Side-chain substitutions in a minibinder against a staphylococcal DeoR-like sensor domain

The surface covered by the binder comprised an exposed strand edge, its adjoining loops and neighbouring helices on a Staphylococcus protein containing a DeoR-like transcriptional repressor C-terminal sensor domain. All structures and outcomes described here were computed rather than measured, and real binding may differ.

Target sequence: MRASDKVLQEKIATIADNDIIAFDNHPVSYRVIDTLNQNNTKISVVSYSTDIIHYAAKNTNFNIIIPTGQVNSTFHVVIGETVCDTFKKYQIKQYYLSAPYQMNKALFQTYEEVAQIQHTLFNSADSIYLMNYPEIITSFDEEQYYKVGELS

Starting sequence of the 90-residue minibinder: MKKKVEYIDFFETLKAIVKGKPDDVGFREELYKSLIKFRENYELTEEERKIVERLLELIRRGVDPRSPEWEEVREEMLELLERVRERRER

Predicted structure:
Amino acid sequence: MRASDKVLQEKIATIADNDIIAFDNHPVSYRVIDTLNQNNTKISVVSYSTDIIHYAAKNTNFNIIIPTGQVNSTFHVVIGETVCDTFKKYQIKQYYLSAPYQMNKALFQTYEEVAQIQHTLFNSADSIYLMNYPEIITSFDEEQYYKVGELS
Amino acid sequence: MKKKVEYIDFFETLKAIVKGKPDDVGFREELYKSLIKFRENYELTEEERKIVERLLELIRRGVDPRSPEWEEVREEMLELLERVRERRER
């Protein structure tokens, strides 16, 4: 595993102790968390995903920053305007982002409350790593889409 | 102009999804679309194509990613991904 392991490992290697790293729920996020834990790099984890929070709490000794809000049990996320207020307090080094849609060089989500949180993290983080390949949409006629951030 | 958004490498993403035992509908859909993209954009041997097709079929059937049937294909798929990536290295 030479070249493939090096690309993600290079991004992880820039992370130092006490850095604040934000994660959406995605398999790449779990690999990053595991690698940091294996390397004994002690970070603060930021997430609105109850799955990420649970995983980090169960498998690491990282500091875990959880938001104030209400859990949406369908999507396993903490929502509410207080979530954004919580996350704005922190200087986030890297945000590992998963966004389902793109159009006109911008990223979109169909859930407004999640989009608001993702937008907050997008604007707060020094670097943003997109973990998926969003579906290209050609029009907004079929569904309501909420902007997460600009690609450029 | 400062770079703000950077994509995680396609092979790293696909490998993480396959390894992660995707039992969430959203991750199964992402895996399916990624496998189609993989099949269409990369040169695969006949045997490698059969492995990809088997995983696509498991997804279509709604098979539990924790089942022995899925686990066998997962291991073959992970080995396949490594071979294809190494063939693409200069």
């Amino acid at each position: 595993m030479r070249a493939s392991d090096k690309v993600l490992q290079e991004k992880i290697a820039t992370i130092a102790d006490n850095d604040i790293i934000a994660f959406d729920n995605h398999p790449v996020s779990y690999r990053v968390i595991d690698t940091l834990n294996q390397n004994n790099t002690k970070i603060s984890v930021v997430s609105y995903s109850t799955d990420i929070i649970h995983y980090a709490a169960k498998n690491t000794n990282f500091n875990i920053i959880i938001p104030t809000g209400q859990v949406n049990s369908t999507f396993h996320v903490v929502i509410g305007e207080t979530v954004c207020d919580t996350f704005k307090k922190y200087q986030i080094k890297q945000y590992y982002l998963s966004a389902p849609y793109q159009m006109n060089k911008a990223l979109f989500q169909t859930y407004e409350e999640v989009a608001q949180i993702q937008h907050t993290l997008f604007n707060s983080a020094d670097s943003i790593y997109l973990m998926n390949y969003p579906e290209i949409i050609t029009s907004f006629d079929e569904e309501q889409y909420y902007k997460v951030g600009e690609l450029s | 102009m400062k770079k703000k958004v950077e994509y995680i490498d396609f092979f790293e993403t696909l490998k993480a999804i396959v390894k992660g035992k995707p039992d969430d509908v959203g991750f199964r859909e992402e895996l399916y679309k990624s496998l189609i993209k993989f099949r269409e954009n990369y040169e695969l041997t006949e045997e490698e194509r059969k492995i990809v097709e088997r995983l696509l079929e498991l997804i279509r059937r709604g098979v539990d990613p924790r089942s022995p049937e899925w686990e066998e294909v997962r291991e073959e798929m992970l080995e396949l991904l490594e071979r294809v990536r190494e063939r693409r290295e200069r």

In the starting model, the binder's short strand paired with target I128 and L130, while its first two helices lay against target N25, H26, P27 and V28. Its fourth helix reached target A3 and S4. Each trial was built on, and compared with, the best design up to that point, termed the reference.

1. With G20Y/R85M, the predicted interaction was reinforced. Binder G20, in a loop, had made no stable contact, whereas Y20 lay against target P27, Y30, R31 and D34 and hydrogen-bonded to D34. M85, in the fourth helix, touched target S4 as the arginine had. The added aromatic surface was the likelier source of the gain, although the substitutions were not separated. Both were carried forward.

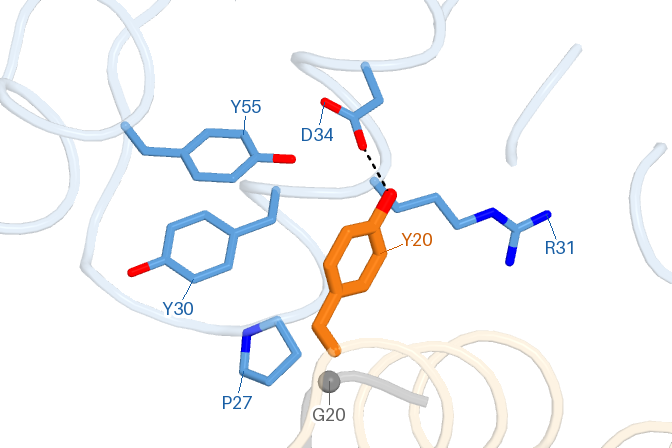
G20Y beside target P27, Y30, R31, D34 and Y55, with the old side chain gray, the new one orange and target residues blue. Dashes in these pictures mark polar contacts in a single prediction; the text counts only contacts that most of the models share.

2. Following F10Y/E12Q, the binder was expected to hold the target less tightly. In its first helix, Y10 reproduced the packing and backbone hydrogen bond of F10 with target Y133. Q12 kept contact with target L8, exchanged V7 for D5, and hydrogen-bonded to R31 instead of the L8 backbone. Binder I8 also lost contact with target K11 and L130. Neither substitution could be singled out, and both were discarded.

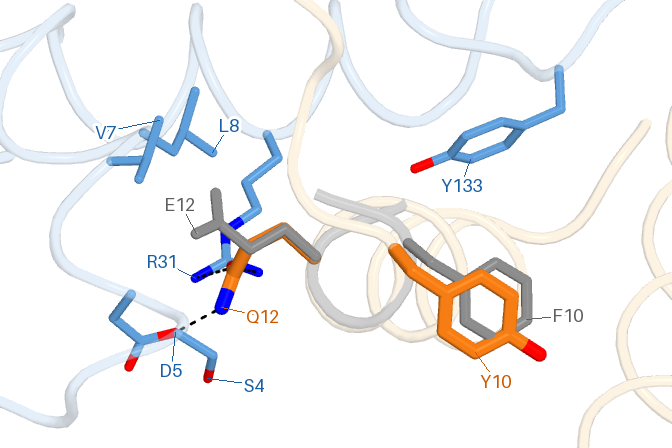
F10Y/E12Q with target S4, D5, V7, L8, R31 and Y133.

3. For Y7F/E82D, predicted binding stayed level. On the binder strand, F7 retained the tyrosine's contacts with target L130 and Y133 and added L151, suggesting that the hydroxyl mattered little. In the fourth helix, D82 preserved the salt bridge to target R2 but lost a hydrogen bond to S4 and no longer lay near the like-charged D5. Small gains and losses may have cancelled, and the reference was retained.

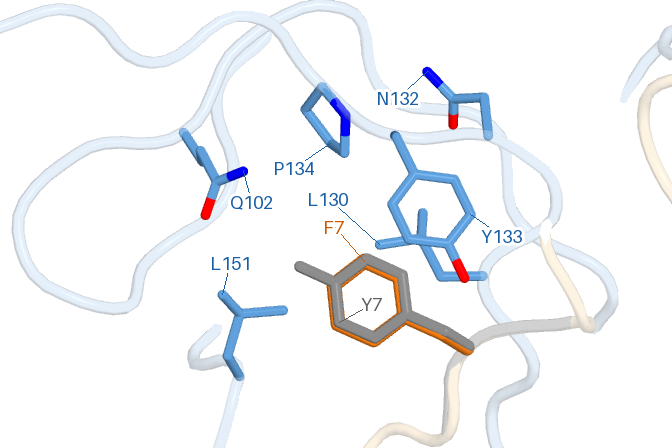
Y7F with target Q102, L130, N132, Y133, P134 and L151.

4. When E12V was introduced, the computed result was an improvement in binding. The binder's glutamate had touched target V7 and L8 and hydrogen-bonded to the L8 backbone; valine sat against S4 and V7. Binder A16 gained contact with target R31, although binder K15 lost a salt bridge to target D5. A compact nonpolar side chain probably suited this partly hydrophobic helix face better than a carboxylate. The variant became the reference.

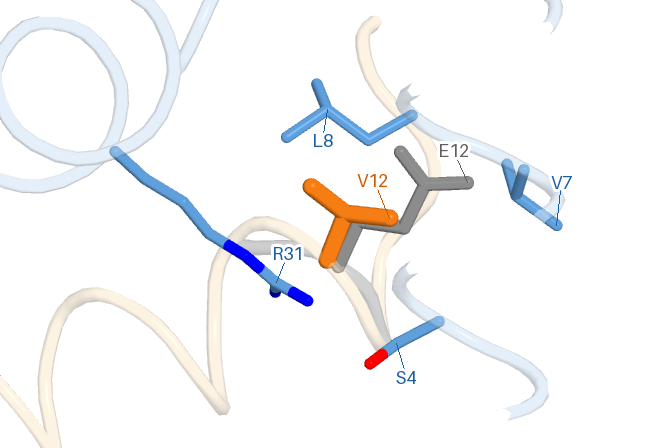
E12V with target S4, V7, L8 and R31.

5. The Y7F/K15D variant was predicted to bind far less avidly than the reference. Binder F7 kept its contacts with target L130 and Y133. In the first helix, K15 had hydrogen-bonded to target S4 and rested against the like-charged R31, whereas D15 formed salt bridges with R2 and R31. Binder I8 and F10, however, lost their backbone hydrogen bonds to target Y133. Since Y7F had been tolerated in trial 3, suspicion fell on K15D, although its seemingly favorable local contacts did not explain the decline. The pair was rejected.

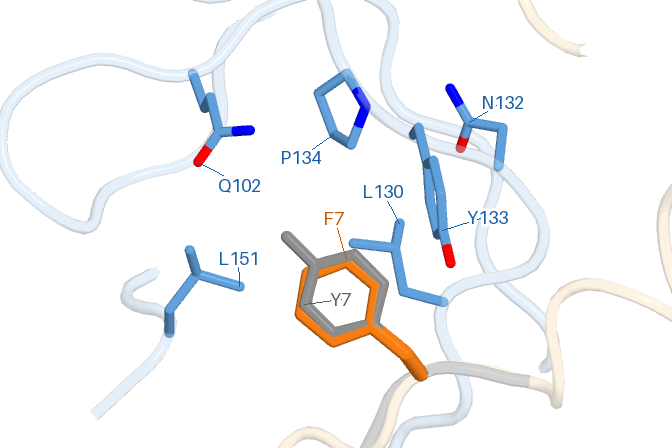
Y7F shown among target Q102, L130, N132, Y133, P134 and L151.

6. The modelled effect of Y20Q/E82A was a reduction in binding. Binder Q20 reached only target P27, giving up the tyrosine's contacts with Y30, R31 and D34. Binder A82 merely grazed target R2, without the glutamate's hydrogen bonds to A3 and S4. Either loss could have accounted for the result, and neither substitution was kept.

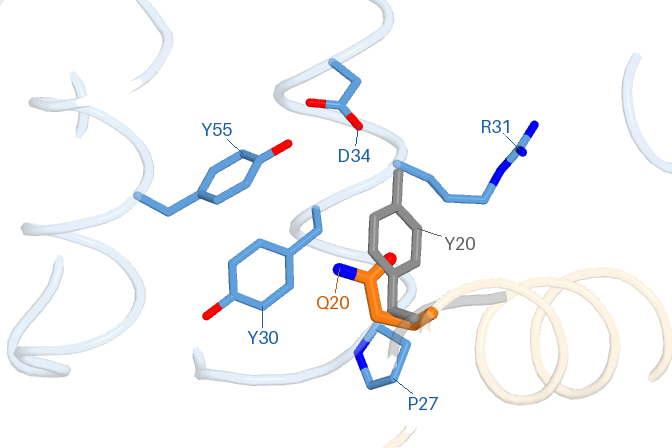
Y20Q with target P27, Y30, R31, D34 and Y55.

7. With W70Y, the predicted interaction was essentially undisturbed. Neither aromatic residue at this position in the binder's fourth helix made lasting contact with the target, which presumably explained the indifference. Binder E30 ceased to pack against target H26, at no evident cost. The reference was unchanged.

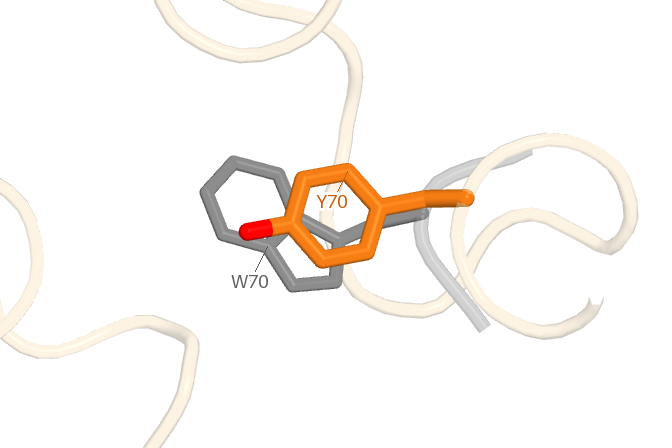
W70Y, with no target residue near enough to be drawn.

8. Following K15Q/F27Y, the binder was expected to bind far less tightly. Binder K15 had contacted target S4 and R31, and F27, in the second helix, had rested on target N25, H26 and P27. The variant could not be placed reliably on the target, so its contacts could not explain the decline or apportion it between the substitutions. Both were dropped.

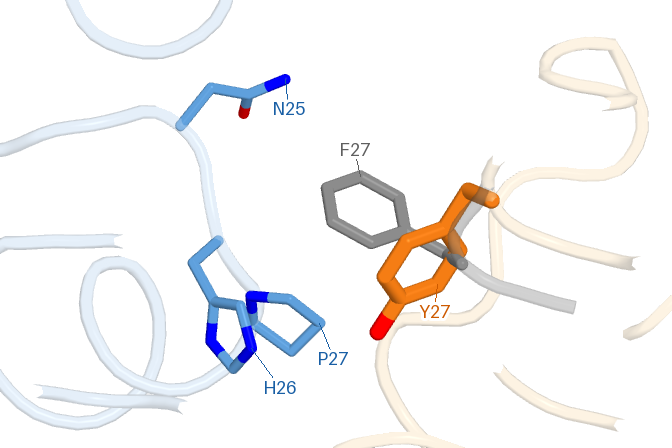
F27Y, with the variant laid onto the earlier design's pose beside target N25, H26 and P27.

9. For A16F, predicted binding went down. The alanine, in the binder's first helix, had fitted against target P27, V28 and R31. Phenylalanine kept P27 and R31 and reached L8 but lost V28, as did binder T13. The ring was probably too bulky for a site where the helix approached the target closely, and alanine was retained.

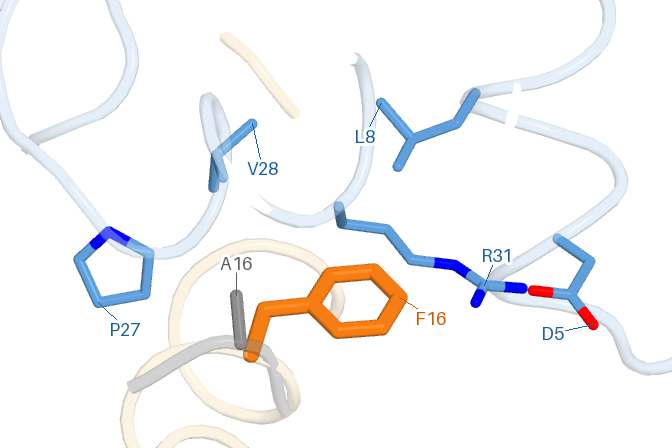
A16F with target D5, L8, P27, V28 and R31.

10. When K3R/I17L was introduced, computed binding improved. In the binder's N-terminal loop, K3 had hydrogen-bonded to the backbone of target F122, N123 and A125. R3 exchanged N123 for D126, packed against F122 and I128, and formed backbone hydrogen bonds with E150 and S152; binder K4 also bonded to target S152. In the first helix, L17 kept the isoleucine's contact with target P27 but not H26. Arginine, with its several hydrogen-bond donors, plausibly anchored the loop, although it was not tested alone. The pair entered the reference.

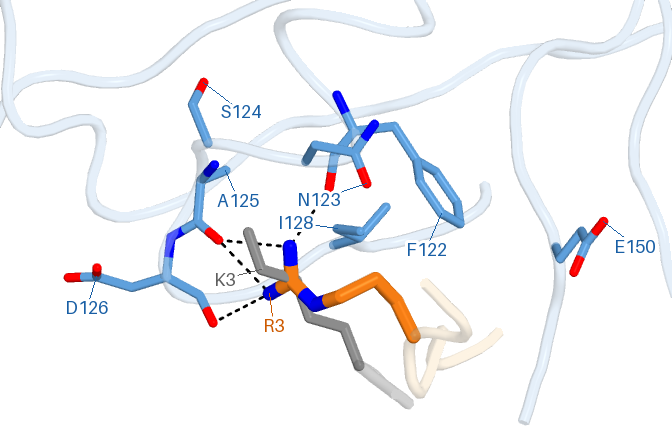
K3R with target F122, N123, S124, A125, D126, I128 and E150.

11. The E6A/Y7R variant was predicted to bind much less avidly than the reference. On the binder strand, E6 had formed a salt bridge with target K11, packed on Y129 and paired with the backbone of I128 and L130, while Y7 had covered L130 and Y133. No dependable arrangement of the complex emerged. Removing the acid, replacing the ring with a positive charge, or both may have unsettled the strand pairing, and the variant was set aside.

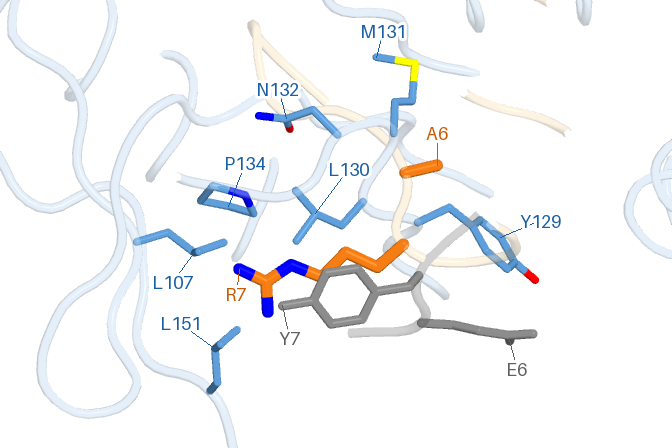
E6A/Y7R, with the variant laid onto the earlier design's pose near target L107, Y129, L130, M131, N132, P134 and L151.

12. The modelled effect of D9V/L17F was a large reduction in binding. Binder D9, at the end of the strand, had touched target V7, and binder L17 had touched target P27. The position of the variant on the target was uncertain. Aspartate often stabilizes the start of a helix, and phenylalanine might have crowded P27, but both explanations remained conjecture. Neither substitution was adopted.

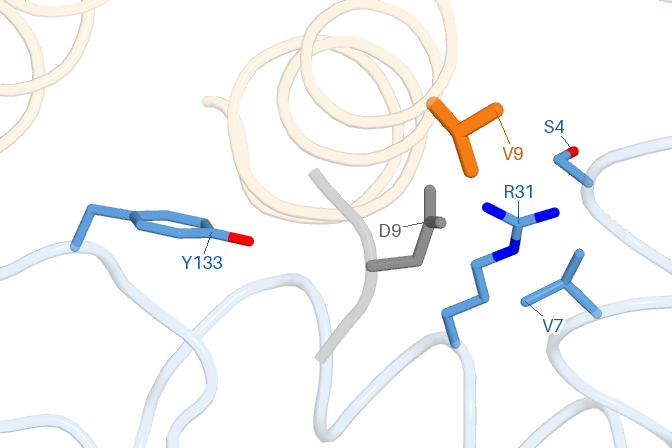
D9V, with the variant laid onto the earlier design's pose near target S4, V7, R31 and Y133.

13. With F27Y alone, the predicted interaction was undermined. Binder Y27 still packed on target H26 and P27, and it replaced packing on N25 with hydrogen bonds to N25 and the H26 backbone. These bonds apparently did not repay the cost of placing a hydroxyl in the interface. The decline was milder than in trial 8, suggesting that K15Q had contributed there, although the reference had since changed. F27 was kept.

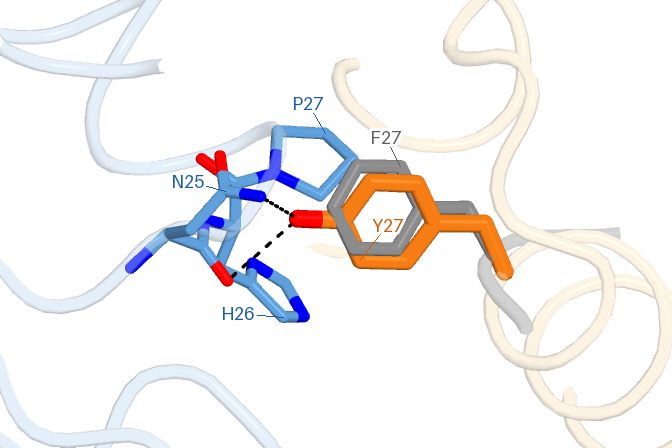
F27Y with target N25, H26 and P27.

14. Following F27L, the binder was expected to bind less tightly. Leucine touched only target P27, whereas phenylalanine had also covered N25 and H26. Farther away, binder R3 lost interactions with target F122, D126 and E150 while gaining a hydrogen bond to N123. Taken with trial 13, this suggested that the site favored a broad ring without a polar group. The reference stood.

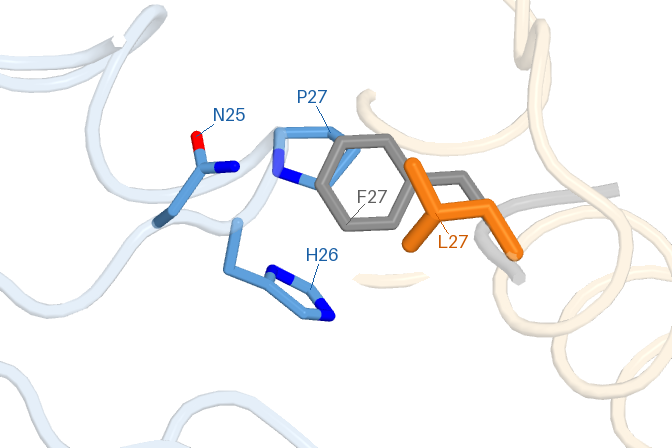
F27L with target N25, H26 and P27.

15. For V12I, predicted binding held steady. Binder I12 retained the valine's contact with target V7 and reached L8, but lost its packing and backbone hydrogen bond with R31. Binder K15 and A16 also lost contact with that arginine. The extra carbon seemed to trade one contact surface for another, and valine remained in place.

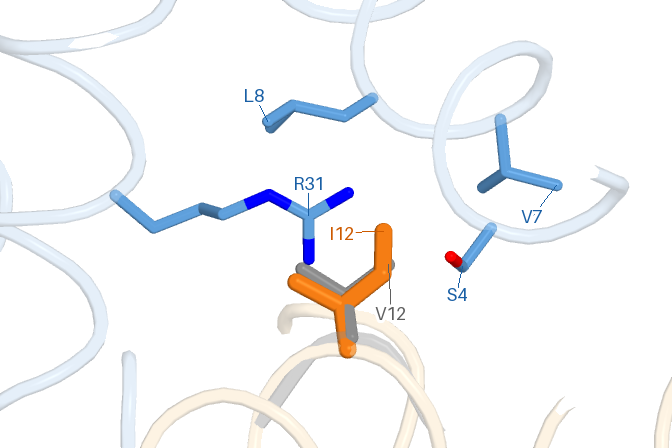
V12I with target S4, V7, L8 and R31.

16. When V5I/V12W was introduced, computed binding was impaired. In the binder's N-terminal loop, I5 kept the valine's contacts with target F122, I128 and L151 but lost L130. Binder W12 retained the backbone hydrogen bond to target R31 but packed on L8 instead of V7 and R31, and binder R3 lost its hold on target F122. Added bulk at either position could have shifted the binder, and both substitutions were rejected.

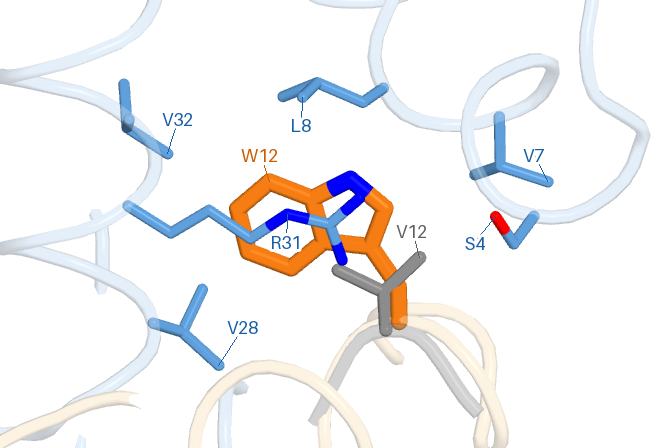
V12W with target S4, V7, L8, V28, R31 and V32.

The best design overall was that of trial 10, which carried K3R/E12V/I17L/G20Y/R85M. Its interface was modelled with confidence, and it was predicted to bind far better than the starting design.

Final sequence: MKRKVEYIDFFVTLKALVKYKPDDVGFREELYKSLIKFRENYELTEEERKIVERLLELIRRGVDPRSPEWEEVREEMLELLERVMERRER

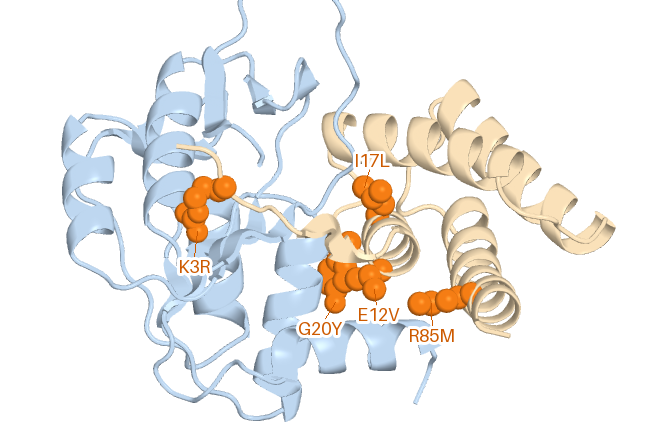
The whole final complex, with the target pale blue, the binder pale orange and side chains differing from the start shown as orange spheres.

Taken together, the predictions favored a binder that paired with the target's strand edge and covered the adjacent helices with closely fitting side chains. Along the strand, they supported an acid at binder position 6 facing target K11 and an aromatic ring at position 7 over target L130 and Y133, although the two were removed only together. Binder V5 and I8 supplied nonpolar packing, and arginine at position 3 appeared suited to the backbone of the target loop near A125.

Against the target's helices, the predictions favored valine or isoleucine at binder position 12, alanine at 16 and phenylalanine at 27. Tyrosine at 20, spanning target P27 to D34, and the retention of binder D9, K15 and E82 were supported only by paired substitutions, and the contributions of binder L17 and M85 were unresolved. The models argued against a bulky ring at position 16, and possibly at 12, and against either adding a hydroxyl or removing the ring at 27. New salt bridges and hydrogen bonds did not by themselves ensure better predicted binding, since they also appeared in variants that fared worse.